Nanobody variants against a VRR-NUC domain protein

The target is a VRR-NUC domain-containing protein from Mycobacteriales. The site spans helices, strands and adjoining loops, mixing hydrophobic side chains with charged ones, mostly acidic. All structures and binding effects here are computed, and none is an experimental measurement.

Target sequence: MSTRPTAPRESAVERHLVQRCAEIGVLCLKFTSPGHVGVPDRVLMGHDANGDSVTLFVEVKRPGEVPRPNQVATIQKMRDHGQHAVVADSKSQVDVLLDDYFTRPAVPITERDPHDAPLPGRAGHIVTSLY

Starting nanobody: EVQLVESGGGLVQPGGSLTLSCAASGSVSDILWMAWYRQAPGKKRELVAGIYPNGPTTYMDSVKGRFTISRDNAKNSVYLQMNSLRAEDTAVYYCTALVLDRTTMKASPYWGQGTLVTVSS

Predicted structure:
């Protein structure tokens, strides 16, 4: 057993991923594989701009946190088997991944969501990179 | 690390054509995805078209049938052929590459400087 893990709360990057997926209609589930260490935290399912199905596995890290060697090895195996699997450690990286892999609705989901719960700090966190 | 250089922007009449080019250099074998984004004045940057290293492509709805993304592996380049141009296609077009760090498996975007396309009669 490695050092004691962080409390069960999701990190800010992971919360951002979950919130952004909900906004754009991408299914974002926790991913586990009993008996296999190092699998990514999340599996994302949606469609690209062509309407084709997309599955993306994301290991979410706190900003600057380095993935463990078994996580890197497992992600490499998944990629060797043709899966989209990556590590993300920032909100801006999450935004680009979602934009790159999944179609966005013509009208933002927050305007169409009947439960219209504004996301805290949402303004400025979803904007495209201008770097 | 990857460097991206765009070219091919300019002024064109409605109905006209342009070809944008983007040459990639550096760690090109670690590129997961290349794409063209655009940003019109007062609008958010949007994905226009993308291409995977193994060939599959995607397009935004408004450009399907008019724009074609392609790649030349020998030159590490991608191209955006834009036909039947309309005023609403006026924007700065940015080449992007999503690059994998093989040590950490982090995927990070890299951006070119942008090239202006103006469609005006």
């Amino acid at each position: 057993m490695s050092t004691r893990p962080t409390a069960p709360r999701e990190s800010a990057v992971e919360r951002h991923l979950v919130q952004r997926c909900a906004e754009i209609g991408v299914l974002c589930l926790k991913f586990t594989s009993p008996g296999h260490v190092g699998v990514p935290d999340r599996v994302l399912m949606g469609h690209d701009a062509n309407g084709d199905s997309v599955t993306l596995f994301v290991e979410v890290k706190r900003p600057g946190e380095v993935p463990r060697p078994n996580q890197v090895a497992t992600i490499q195996k998944m990629r060797d088997h043709g899966q989209h699997a990556v590590v993300a450690d920032s909100k801006s990286q999450v935004d680009v991944l979602l934009d790159d892999y999944f179609t966005r609705p013509a009208v933002p989901i927050t305007e169409r969501d009947p439960h219209d719960a504004p996301l805290p700090g949402r303004a400025g966190h979803i904007v495209t990179s201008l770097y | 690390e990857v460097q991206l250089v765009e070219s091919g922007g300019g002024l064109v009449q409605p109905g006209g054509s342009l070809t944008l080019s983007c040459a990639a250099s550096g760690s090109v074998s670690d590129i997961l995805w290349m794409a063209w984004y655009r940003q019109a004045p007062g609008k958010k940057r949007e994905l226009v078209a993308g291409i995977y290293p193994n060939g599959p492509t995607t397009y935004m709805d408004s450009v399907k049938g008019r724009f074609t993304i392609s790649r030349d592996n020998a030159k590490n380049s991608v191209y955006l052929q834009m036909n039947s141009l309309r005023a609403e296609d006026t924007a700065v077009y940015y080449c992007t590459a999503l690059v994998l760090d093989r040590t950490t498996m982090k995927a990070s975007p890299y951006w070119g400087q942008g090239t202006l396309v103006t469609v005006s009669s």

Numbering is sequential along each chain, not by an antibody scheme. At the start, the binder's CDR3 lies along a target strand, where its Met105 and Ala107 form backbone hydrogen bonds with target Val87. Binder Trp33, Tyr37 and Tyr52 meet the target helix carrying Asp100 and Tyr101. Each trial modifies the running best, initially this design.

Trial 1 makes L98K and A107Q in CDR3, and the modelled interaction gets much weaker. Binder Leu98 grazes target Leu97, Asp100 and Tyr101, while binder Ala107 rests against target Val86. The variant has no reliable placement. Longer polar side chains may fit poorly here, but neither replacement is isolated.

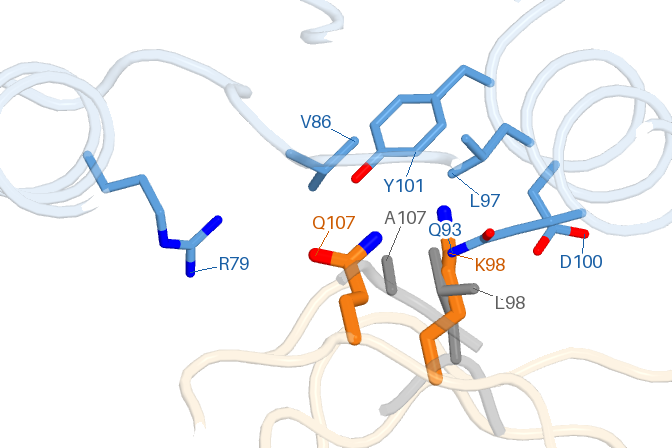
L98K and A107Q laid onto the earlier pose near target Val86, Leu97 and Tyr101, with old side chains gray, new ones orange and target residues blue. These views use one predicted model apiece and draw its polar contacts as dashes; the text follows the consensus of the predictions, so the two can differ.

Trial 2 pairs Y52E with Y59M in CDR2 and is computed to be strongly unfavorable. Binder Tyr52 lies against target Tyr101, and binder Tyr59 just reaches target Ala49. No dependable pose emerges afterward, although repulsion between glutamate and the acidic helix is a plausible contributor.

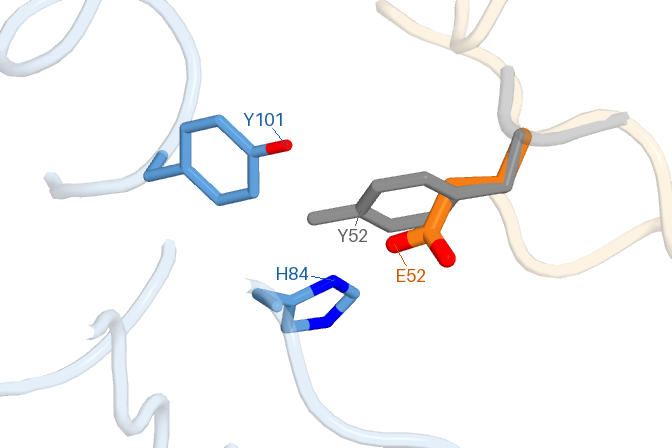
Y52E laid onto the earlier pose beside target His84 and Tyr101.

With L32Y in trial 3, the modelled interaction gets weaker. This CDR1 leucine lightly contacts target Arg79, Val86 and Tyr101. An aromatic ring may be too bulky there, but the variant's placement is too uncertain to tell.

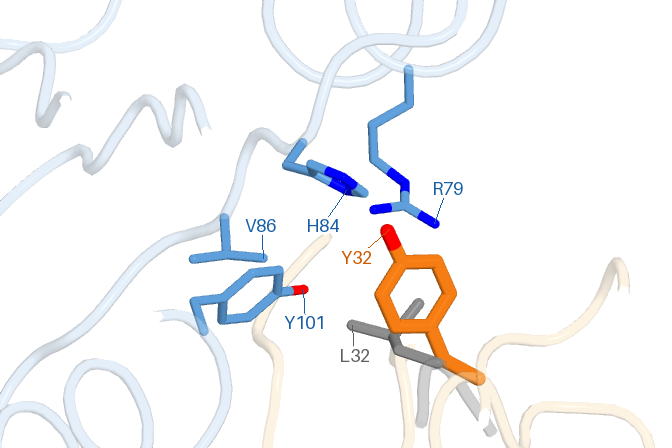
L32Y overlaid on the earlier pose near target Arg79, Val86 and Tyr101.

Trial 4 combines L32Y with K106M, and the modelled interaction becomes far weaker. In CDR3, Lys106 lies along target Val87 and forms a salt bridge with target Asp89. The variant cannot be placed confidently. The loss exceeds that from L32Y alone, plausibly because methionine cannot supply the charge.

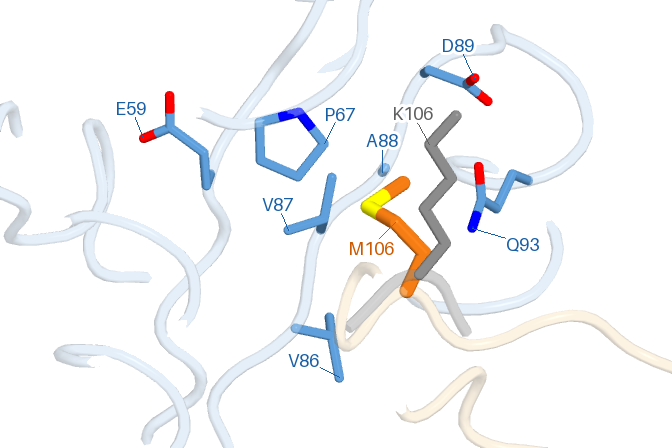
K106M overlaid on the earlier pose near target Val87 and Asp89.

In trial 5, S108N is computed to be favorable. The CDR3 serine only brushes target Gln93, whereas asparagine hydrogen-bonds to it, probably because its amide reaches farther. S108N enters the running best.

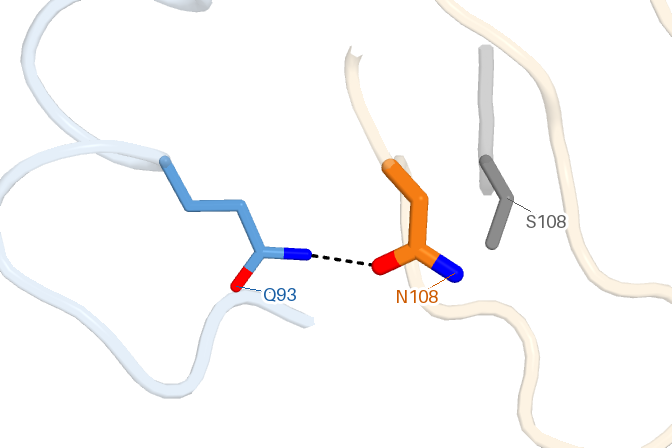
S108N beside target Gln93.

Trial 6 makes W33L and K106Y, leaving the modelled interaction much weaker. Trp33 in CDR1 leans on target Asp100 and hydrogen-bonds to it. Binder Lys106 pairs with target Asp89 and also bonds to the target's Glu65 backbone. No trustworthy pose remains, and losing either the indole donor or the positive charge could contribute.

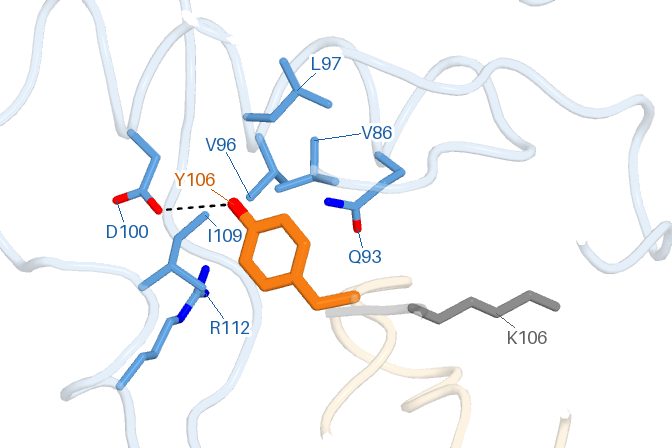
K106Y with target Val86, Gln93, Val96, Leu97 and Asp100.

The CDR3 replacements L98I and R102S, in trial 7, are computed to be very unfavorable. Binder Leu98 skims the target helix around Leu97, and binder Arg102 sits near the like charge of target Arg79. The variant's pose is uncertain, and these modest contacts do not explain so large a loss.

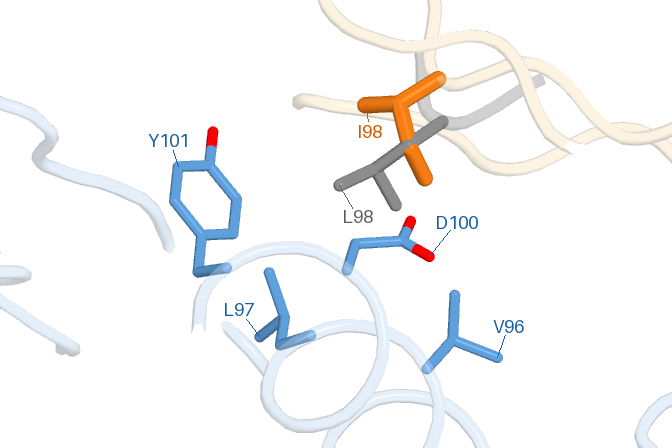
L98I laid onto the earlier pose near target Val96, Leu97, Asp100 and Tyr101.

Trial 8 makes R102N alone, and the modelled interaction gets weaker. Removing a positive charge beside target Arg79 might seem helpful, but asparagine finds no lasting contact and the pose shifts. The contacts leave the preference for arginine unexplained.

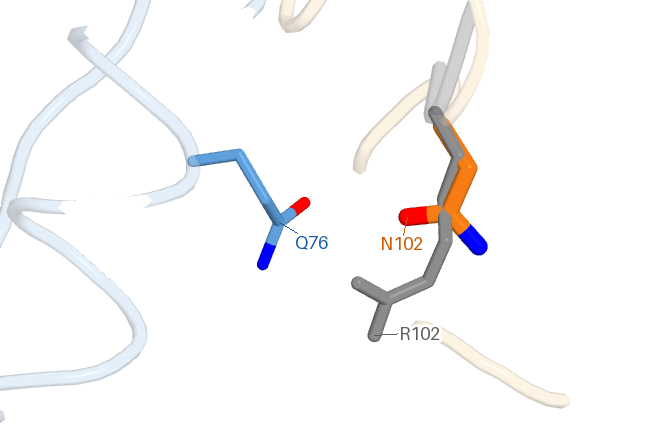
R102N with target Gln76.

With W33R and P56I in trial 9, the modelled interaction is essentially unchanged. Binder Arg33 lies against target Asp100 as tryptophan does, with its hydrogen bond going to that residue's backbone. Neither proline nor isoleucine at CDR2 position 56 makes a consistent contact. The running best stays as it is.

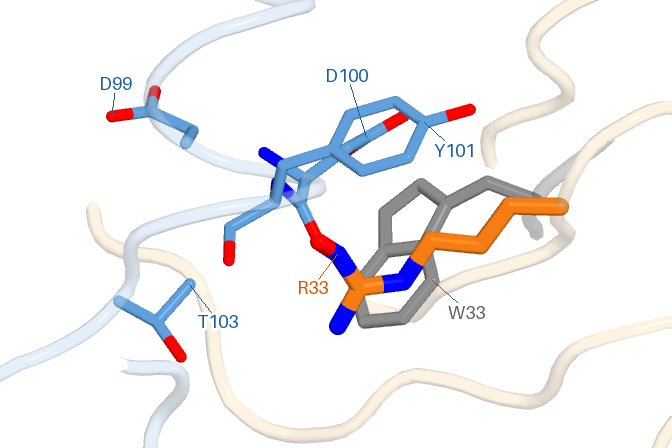
W33R near target Asp99, Asp100 and Tyr101.

Trial 10, A107L, is computed to be strongly unfavorable. Binder Ala107 fits against target Val86 while its backbone hydrogen-bonds to target Val87 and Gln93. The leucine variant has no reliable pose, and its bulk may strain this close approach to the strand.

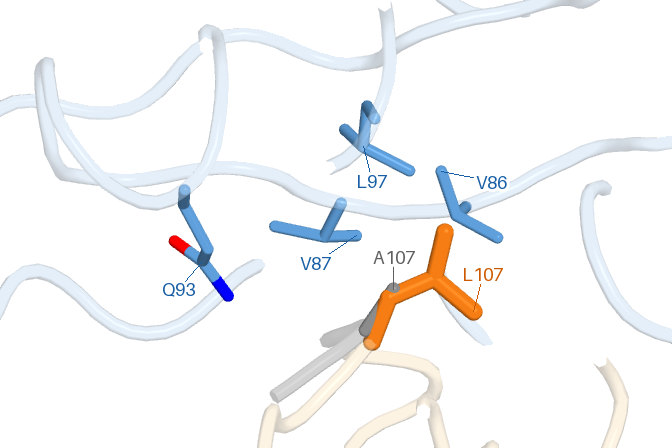
A107L overlaid on the earlier pose near target Val86, Val87, Gln93 and Leu97.

In trial 11, A107P makes the modelled interaction much weaker. Placement is again uncertain. Proline lacks a backbone amide hydrogen and restricts the chain's shape, so it probably disrupts the pairing with target Val87.

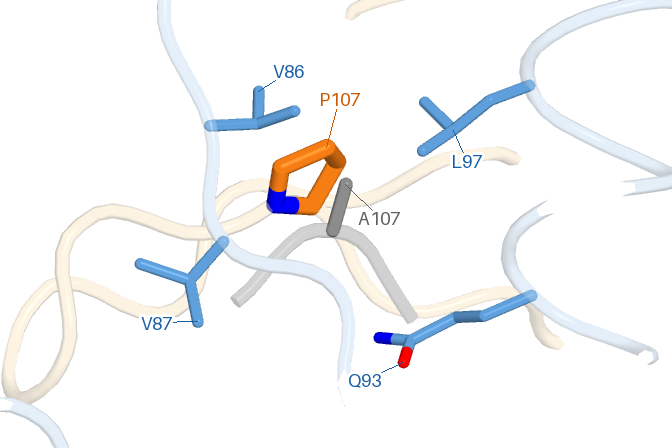
A107P overlaid on the earlier pose near target Val86, Val87 and Gln93.

Trial 12 makes A35R in CDR1, which is computed to be unfavorable. Alanine has no regular partner, while arginine forms a salt bridge with target Asp100. The pose shifts, however: binder Ala107 loses target Val86 and Val87, and binder Thr104 leaves target Pro67. These losses apparently outweigh the bridge and the contacts gained by binder Arg102 and Met105.

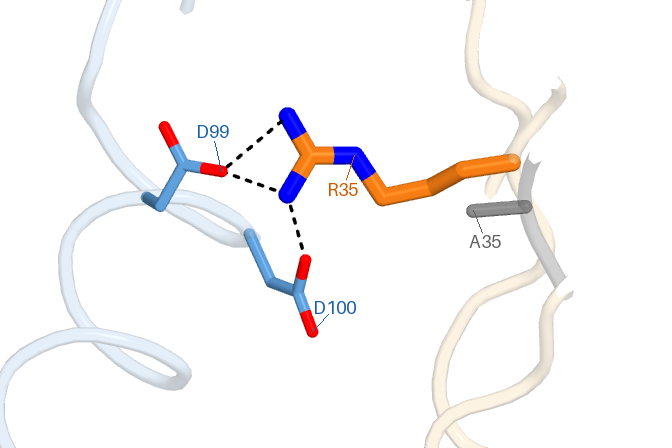
A35R beside target Asp99 and Asp100.

With W33R alone in trial 13, the modelled interaction gets stronger. Arginine again rests on target Asp100 and bonds to its backbone, and binder Arg102 gains a hydrogen bond to target Gln76. Positive charge may suit this acidic helix. The comparison with trial 9 suggests that P56I offsets the benefit there. W33R joins S108N in the running best.

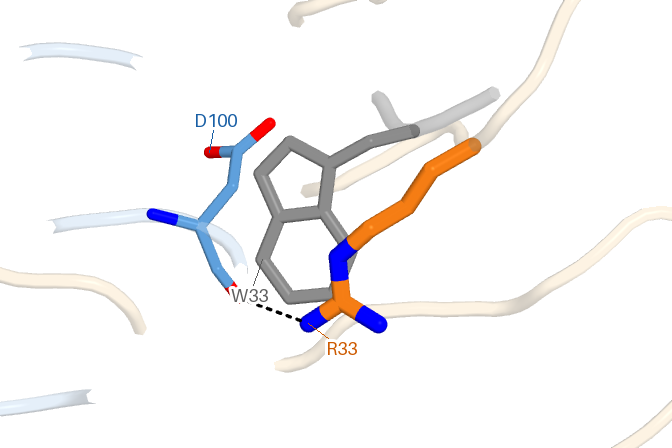
W33R beside target Asp100.

Trial 14 makes T58L in CDR2, and the modelled interaction weakens. Threonine sits against target Asp48, whereas leucine only grazes target Ala49 and Asn50 in a shifted pose. The smaller, polar side chain seems better matched to this edge of the site.

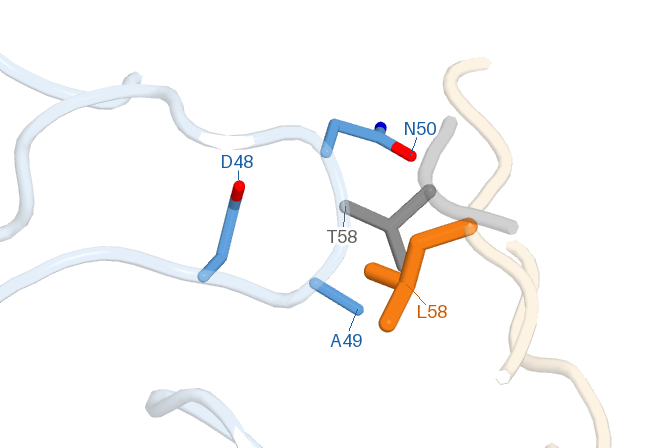
T58L near target Asp48, Ala49 and Asn50.

Y52L, in trial 15, is computed to be about neutral. Leucine gives up the tyrosine's contact with target Tyr101, and binder Arg102 loses its bond to target Gln76, suggesting that neither contact contributes much. The replacement is not kept.

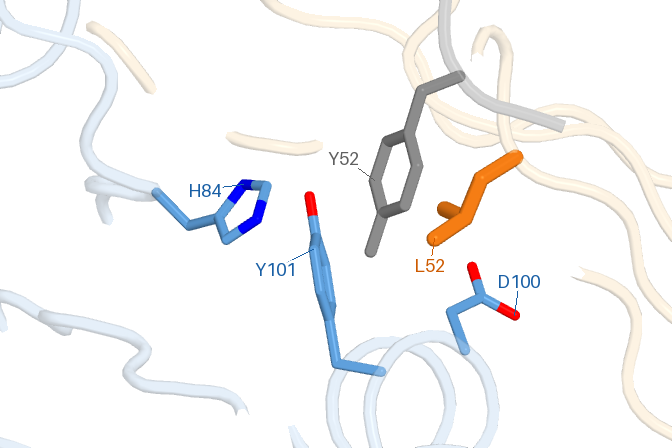
Y52L with target His84, Asp100 and Tyr101.

Trial 16 makes A107L with binder Arg33 now present, and the modelled interaction gets weaker. Leucine touches target Val86 and Leu97 and retains the backbone pairing with target Val87, but loses the bond to target Gln93. Binder Tyr52 and Arg102 also lose their respective contacts with target Tyr101 and Gln76. The extra bulk can fit, apparently at a cost to its surroundings.

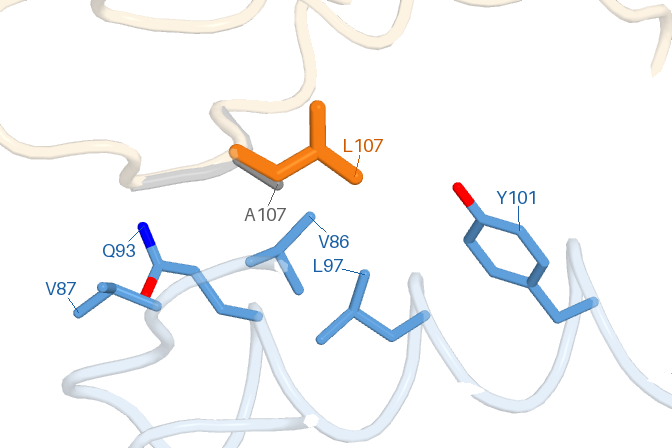
A107L among target Val86, Val87, Gln93, Leu97 and Tyr101.

Trial 17 pairs R33F with Y52R and is computed to be favorable. Binder Phe33 gives up the hydrogen bond to the target backbone but spreads over target Val96, Asp99 and Asp100. Binder Arg52 keeps contact with target Tyr101 and adds a salt bridge to target Asp100. The binder's framework Tyr37 moves its hydrogen bond from target Asp100 to Asp99, and binder Thr96 and Leu98 settle against target Val96. Packing and charge pairing may both help, though their shares are unresolved. Both replacements are carried forward.

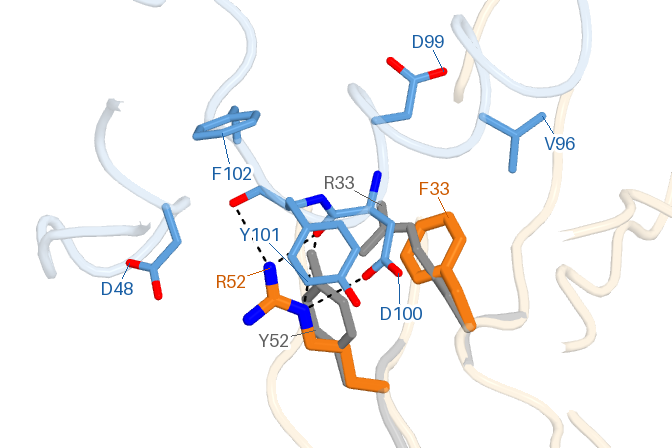
R33F and Y52R, with the old binder laid onto the new pose, near target Val96, Asp99, Asp100 and Tyr101.

With L32E and Y59Q in trial 18, the modelled interaction gets stronger. Binder Leu32 only brushes target Arg79 and Asp100, whereas glutamate forms a salt bridge with that arginine. Binder Met105 also gains contact with it, while binder Asn108 loses its bond to target Gln93. Binder position 59 has no stable contact before or after, so the bridge is the likelier cause, though it is not isolated. Both replacements are kept.

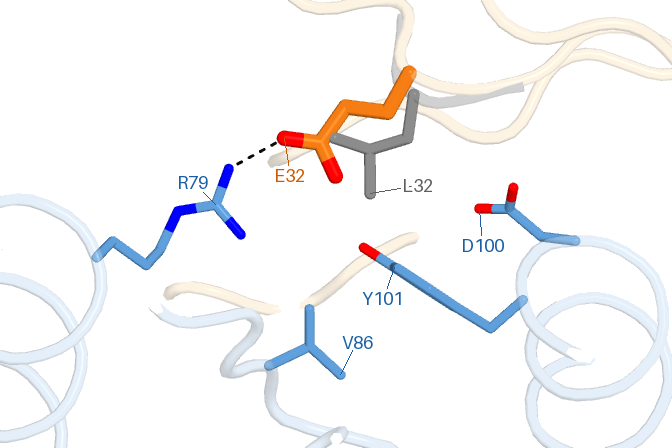
L32E near target Arg79, Val86, Asp100 and Tyr101.

The overall best differs from the start by L32E, W33F, Y52R, Y59Q and S108N. Its modelled interaction is much stronger, and its interface is predicted with confidence.

Final nanobody: EVQLVESGGGLVQPGGSLTLSCAASGSVSDIEFMAWYRQAPGKKRELVAGIRPNGPTTQMDSVKGRFTISRDNAKNSVYLQMNSLRAEDTAVYYCTALVLDRTTMKANPYWGQGTLVTVSS

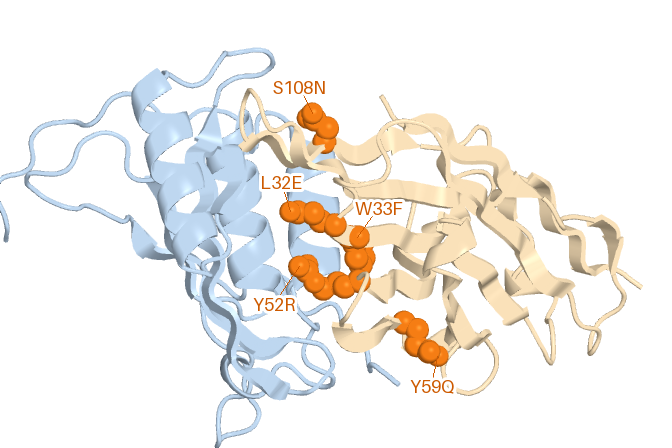
The whole final complex, with the target pale blue, the binder pale orange and side chains that differ from the start as orange spheres.

The predictions favor a binder whose CDR3 pairs backbone to backbone with target Val87. Hydrophobic Met105 in that loop covers target Val72, Ile75, Gln76 and Arg79, its positive neighbor Lys106 meets target Asp89, and binder position 107 does best as small alanine with a free backbone amide. Asparagine is favored at binder position 108, although its hydrogen bond does not persist.

Around this strand, the predictions favor complementary charge and close packing, with several choices supported only in pairs. An acid at binder position 32 faces target Arg79, and an arginine at 52 faces target Asp100. An aromatic ring at binder position 33 and leucine at 98 cover the helix around target Val96, while binder Tyr37 hydrogen-bonds to target Asp99. In the binder, the predictions disfavor bulk or proline at 107, tyrosine at 32, leucine at 58, and the tested replacements of Arg102 and Lys106. They also disfavor a new salt bridge, such as that from position 35, when it comes at the expense of the strand pairing.